Side-chain changes in a minibinder against a Deefgea aminotransferase

The target is glutamine--fructose-6-phosphate aminotransferase (isomerizing) from Deefgea, possibly just one domain of it. The site centers on two helices, one carrying Q222, Q225 and Q226, the other running from S352 to T363 and leading into the C-terminal tail.

Target sequence: MPIASVDLSSPHSNTAERGGLLQAINDQAALYANLIEHAKANTLAPWLQQPERFADTQAVLLIASGSSFHAAQVARFWIESLANLPTQVELASEFCYQHLRSRPHTLVIILAESGEAADTLAALKYAQQLDYPLTIAIGHHADSTLMQQAQWQLVLEVGEQHSRIATKTFCAQLLGLFLITQTLAQSQNQAIPSDIDAELAALPYAIAQVLSLAPQLKQWAQCLQQPSAIFITARQNYTPIASEGALKFKAMAHRLAEACSCGELKHGIASLATQKIALIACLPWDSVAEKNLADLRQFHHHHCAIFVLSDTPLTKINGLNSIQMPYKLNHLNPLLYAIALQLLAYYTSTTSDSFEQNIKKATSKDVA

Starting binder, with three helices: MKEKVRELREVVDEIIEGGTATPELKRSARAFFEGWENPDTSGEELLRRLERLADAIQRWRASQR

Residues numbered up to 65 below are the binder's, and those above 200 are the target's. All structures and effects on binding are computed from a model's assessment of the interface, not measured. Each design is compared with the baseline, the best design up to that point.

The first design is K2P, at the start of helix 1, where the lysine only grazes target S228. Binding is predicted to be enhanced, and P2 enters the baseline. The proline rests against S228. Proline is often comfortable in a helix's first turn, so it may steady this end of the binder.

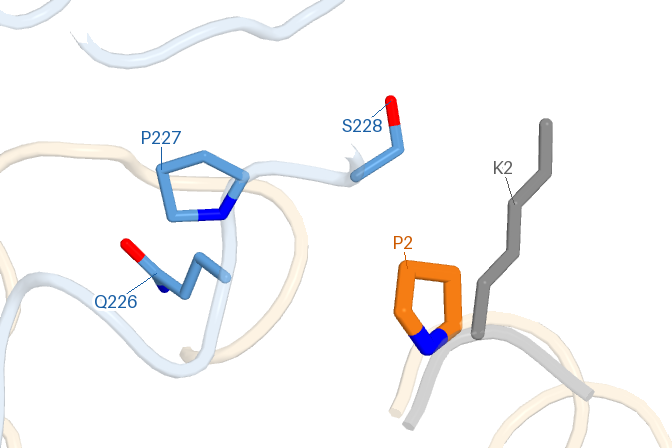
K2P beside target Q226, P227 and S228, with the old side chain gray, the new one orange and target residues blue. These views use one predicted model apiece and draw its polar contacts as dashes; the discussion ignores those that don't recur across predictions.

Next come N38Q, in helix 2, and G43Q, in the following loop. N38 lightly touches Q226, and G43 brushes Q222 and F355. In silico, the pair looks like a major downgrade. The model finds no reliable placement for the binder. The loop may need glycine's small size or flexibility, but either substitution could be responsible.

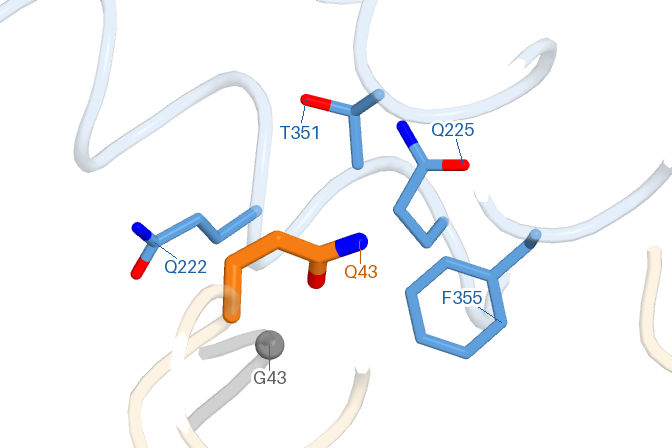
G43Q near target Q222, Q225, T351 and F355.

K4Y replaces a helix 1 lysine lying against E356 and I359. Bearing this substitution, the binder is predicted to bind far less strongly. No dependable pose emerges. A rigid, neutral ring is probably a poor stand-in for a flexible, positive chain beside an acidic residue.

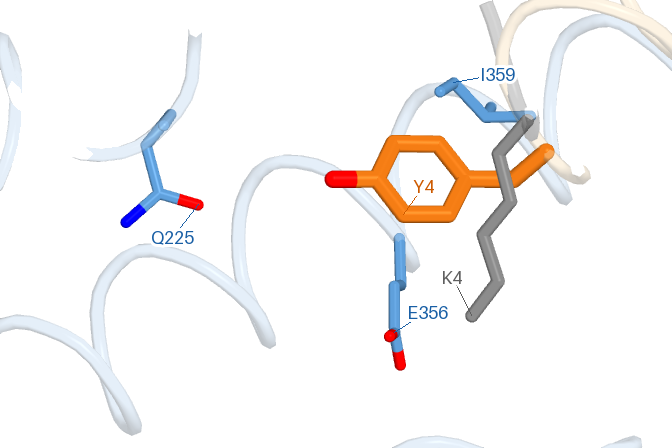
K4Y with target Q225, E356 and I359.

R61I alters a helix 3 arginine that hydrogen-bonds to the backbone of A362 and S364 and leans on K365. Taken on its own, it appears to disfavor binding in the model. Isoleucine hardly reaches S364, and binder L8 loses contact with I359. Arginine's length and hydrogen-bond donors likely help it hold the target's tail.

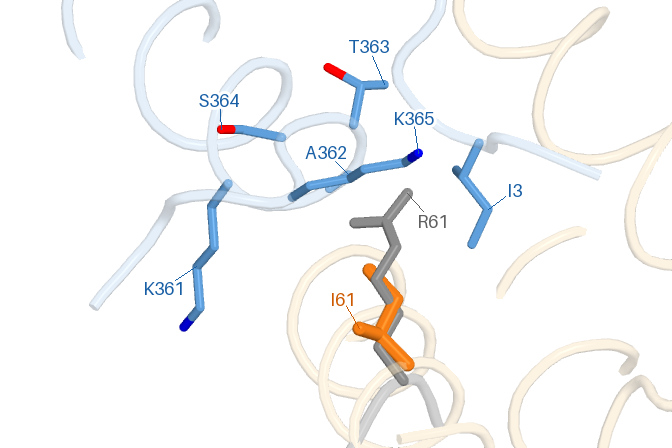
R61I with target A362, T363, S364 and K365.

L47V and D55Q both fall in helix 3, where L47 sits against S354 and F355 and D55 forms a salt bridge with K361. The computed outcome is a steep decline. The binder's position becomes uncertain. Shortening the leucine and neutralizing the aspartate could each cost an interaction, and their effects cannot be separated.

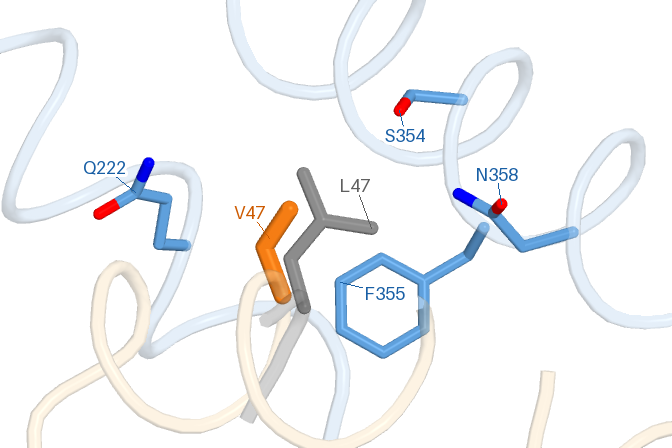
L47V with target Q222, S354, F355 and N358.

E44N changes a loop residue that skims Q222, while R61S removes the arginine bonded to the backbone of A362 and S364. The predicted binding call is a loss. Yet N44 hydrogen-bonds to Q222, and S61 to the backbone of D366 and V367. Losing arginine's original grip may outweigh these new bonds, which would fit R61I.

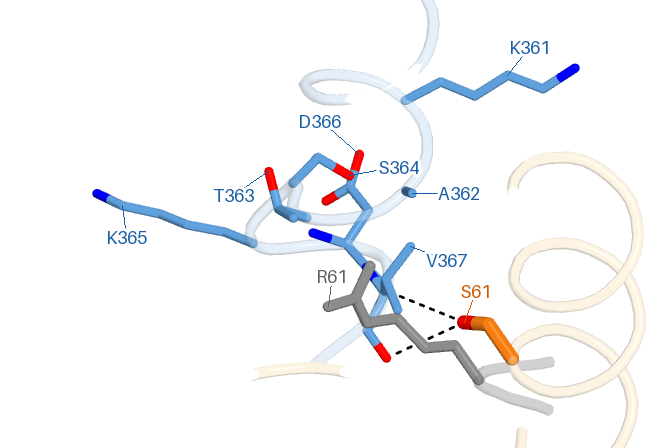
R61S with target A362, S364, D366 and V367.

Here L50F is examined, at a helix 3 leucine nestled among F355, N358 and I359. Predicted binding is sharply diminished. The model cannot settle on a pose. Both side chains are hydrophobic, so the likely problem is shape, with the ring too bulky for the space leucine fills.

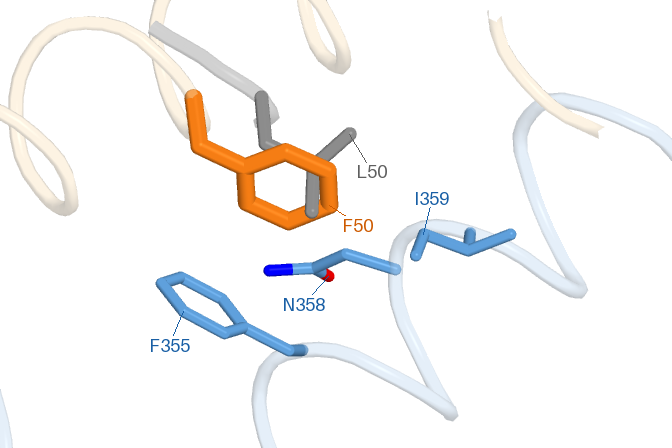
L50F with target F355, N358 and I359.

K4N and L47I change the lysine against E356 and I359 and the leucine against S354 and F355. Computationally, this looks like a large downgrade. N4 hydrogen-bonds to E356 and still meets I359, while I47 lies against Q222 and F355. Binder M1 and P2, however, lose their contacts with S352, F355 and S228. The lost charge or isoleucine's different branching may shift the binder enough to release its N-terminus.

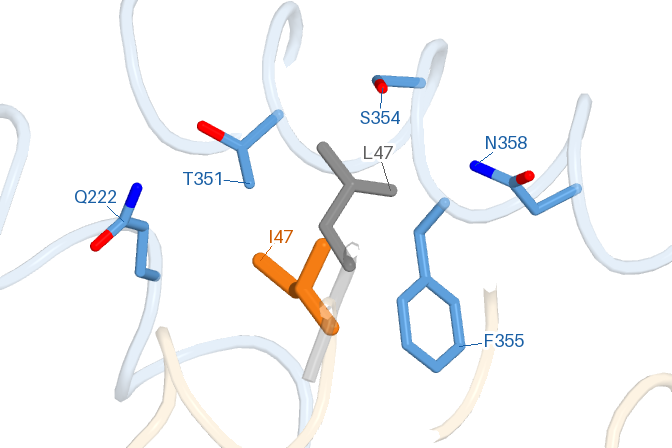
L47I with target Q222, S354, F355 and N358.

L8T replaces a helix 1 leucine resting on I359 and T363. The resulting binder is expected to bind less strongly. Threonine only grazes I359, A362 and T363, and is probably too short and polar to cover this patch.

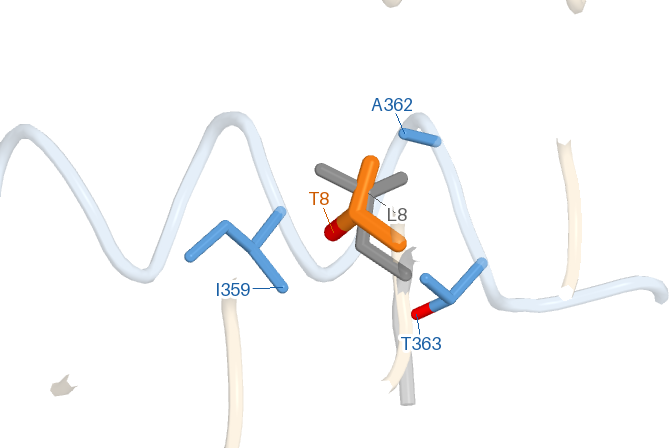
L8T with target I359, A362 and T363.

L47D puts a charge where leucine meets S354 and F355, and R61H shortens the side chain that bonds to the tail's backbone. Together they appear strongly unfavorable to modelled binding. No trustworthy pose results. Burying a carboxylate against phenylalanine is usually costly, and histidine lacks arginine's reach, so both may contribute.

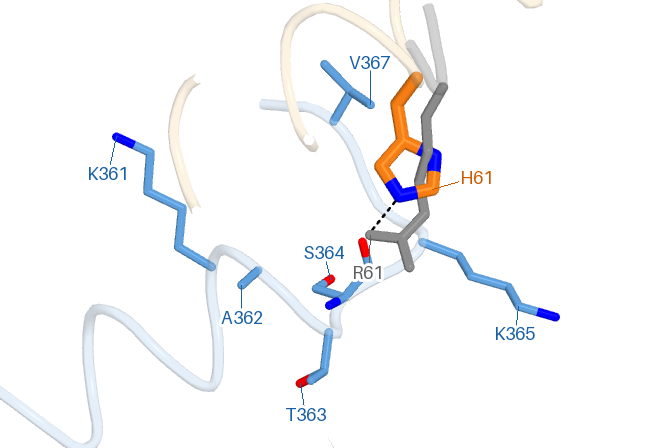
R61H with target A362, S364 and K365.

Two changes are made next, K4R at the lysine against E356 and I359, and P39M at a loop proline that just touches Q226. The predicted outcome is an improvement, and both join the baseline. R4 keeps lysine's contacts and forms a salt bridge with E356, while M39 spreads across Q226, P227, K276 and A305. Binder F32 and W36 also reach F355, and T41 meets N321, although P2 leaves S228. Charge pairing and broader packing are both plausible contributors.

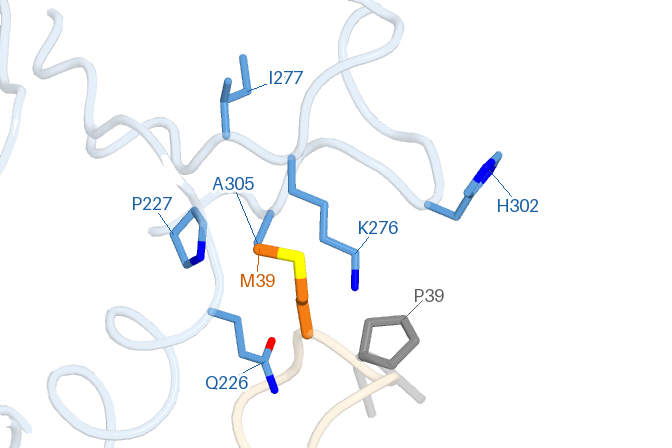
P39M with target Q226, P227, K276 and A305.

In the design combining P2S and Q58M, the proline is now only brushing Q225 and Q226, and the helix 3 glutamine hydrogen-bonds to the backbone of K361. The computed call is essentially no change, so the baseline stays. S2 bonds to the backbone of Q226, and M58 trades its hydrogen bond for packing on K361 and V367. Binder W36 loses its bond to Q226, and A54 leaves K361 and A362. Gains and losses may roughly cancel.

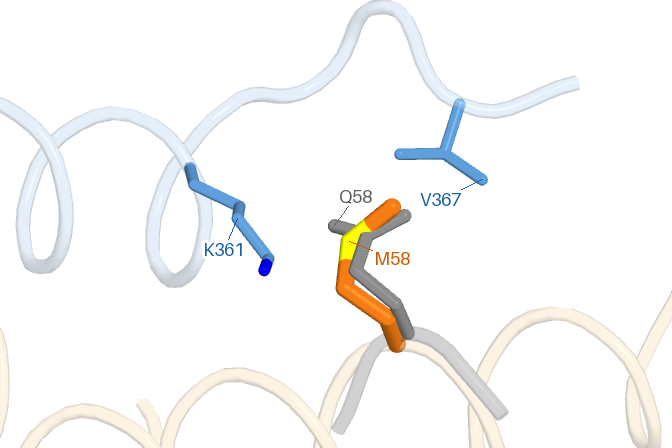
Q58M with target K361 and V367.

Here E45Q, in the loop, and E51K, in helix 3, are examined. The glutamates make only glancing contact, with Q222 and N358 respectively. Binding is predicted to be enhanced, and both are carried forward. Q45 has no lasting target contact and K51 still only grazes N358. Binder L46 shifts from Q222 to Q226, while F32 and T41 lose their contacts. None of this explains the gain, though the binder's more positive charge might matter.

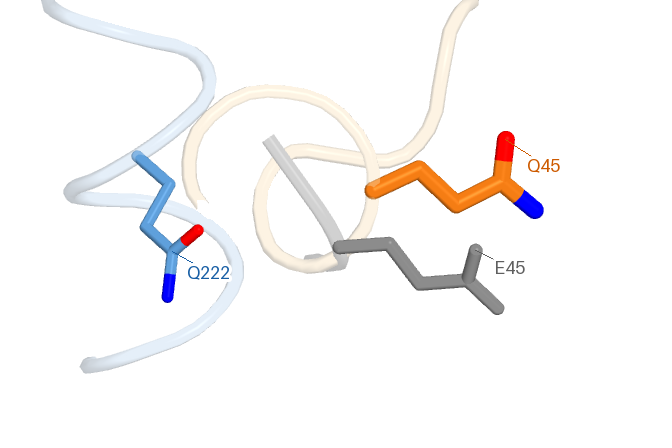
E45Q near target Q222.

R4Y and L8T replace the arginine paired with E356 and the leucine on T363. In silico, this looks like a severe downgrade. The binder has no reliable pose. Tyrosine at 4 and threonine at 8 were each unfavorable alone, and together they probably undermine helix 1's hold.

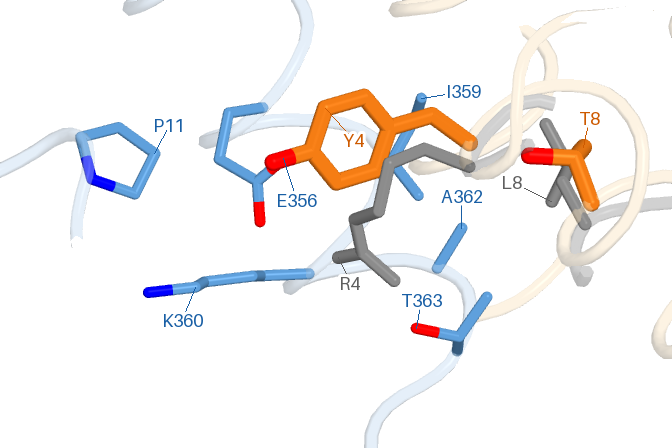
R4Y and L8T, overlaid on the earlier design's pose, with target E356, I359, A362 and T363.

P2S returns, now with Q45Y. P2 skims the stretch from Q225 to S228, and Q45 has no steady partner. With these substitutions, the binder is predicted to bind more strongly, and both enter the baseline. S2 again bonds to the backbone of Q226. Y45 lies along K218, Q219 and Q222 and hydrogen-bonds to the backbone of P215. Binder F32 regains F355, and M39 and T41 meet C223, while E37 loses its salt bridge with K276 and G35 and L46 let go of Q226. Tyrosine's wide footprint is a tempting explanation, but neither substitution is tested alone.

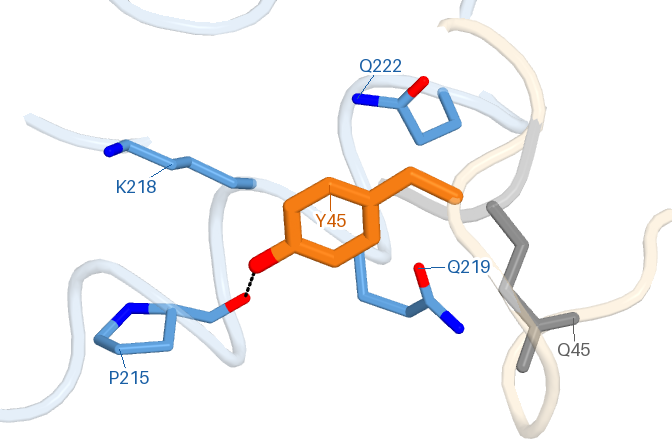
Q45Y, with the old binder overlaid on the new pose, beside target P215, K218, Q219 and Q222.

R4K and M39I change the arginine bridging to E356 and the methionine on C223, Q226, P227 and A305. As a pair, they appear to disfavor binding in the model. K4 keeps the salt bridge, so that bond is not unique to arginine. I39 touches C223, A305 and F307 but leaves Q226 and P227, and binder Y45 loses P215 and K218. The shorter, branched side chain may seat the loop less well, though R4K could share the cost.

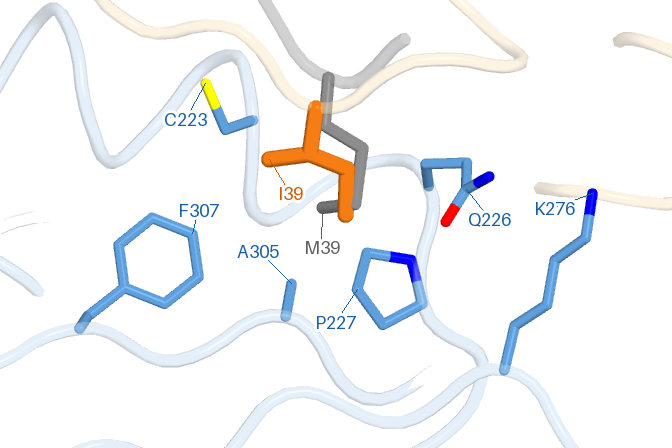
M39I with target C223, Q226, P227, A305 and F307.

The best design overall carries K2S, K4R, P39M, E45Y and E51K. Its predicted binding is far better than the starting binder's, and its interface is modelled with confidence.

Final sequence: MSERVRELREVVDEIIEGGTATPELKRSARAFFEGWENMDTSGEYLLRRLKRLADAIQRWRASQR

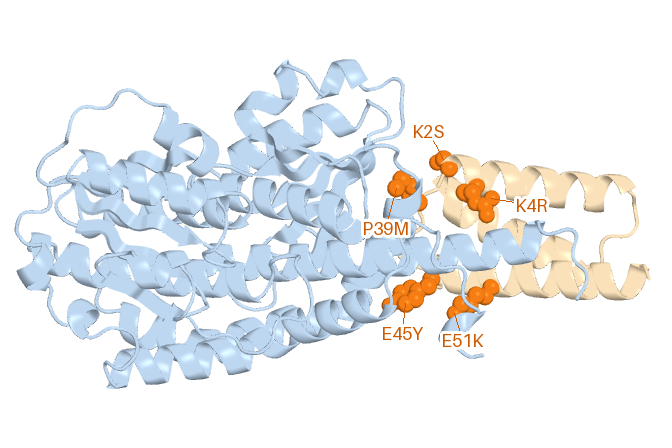
The final complex, with the target pale blue, the binder pale orange and side chains that differ from the start as orange spheres.

Against the target's F355 and I359 helix, the predictions favor leucines at binder positions 8, 47 and 50. Threonine at 8 and phenylalanine at 50 each hurt alone, while the case for L47 rests on paired substitutions. They also favor a long, positive side chain at 4 beside E356, and arginine at 61 to reach the backbone of A362 and S364. D55 is worth keeping opposite K361, though it is never tested alone.

Around the target's Q222 helix, the favored designs have a flexible methionine at 39, a tyrosine at 45 and a serine at 2, with G43 retained and lysine at 51 on the interface's edge. All of these preferences come from combined changes. The predictions argue against rings at 4 or 50, shorter side chains at 8 or 61, and assuming that a new hydrogen bond makes up for the contacts it replaces.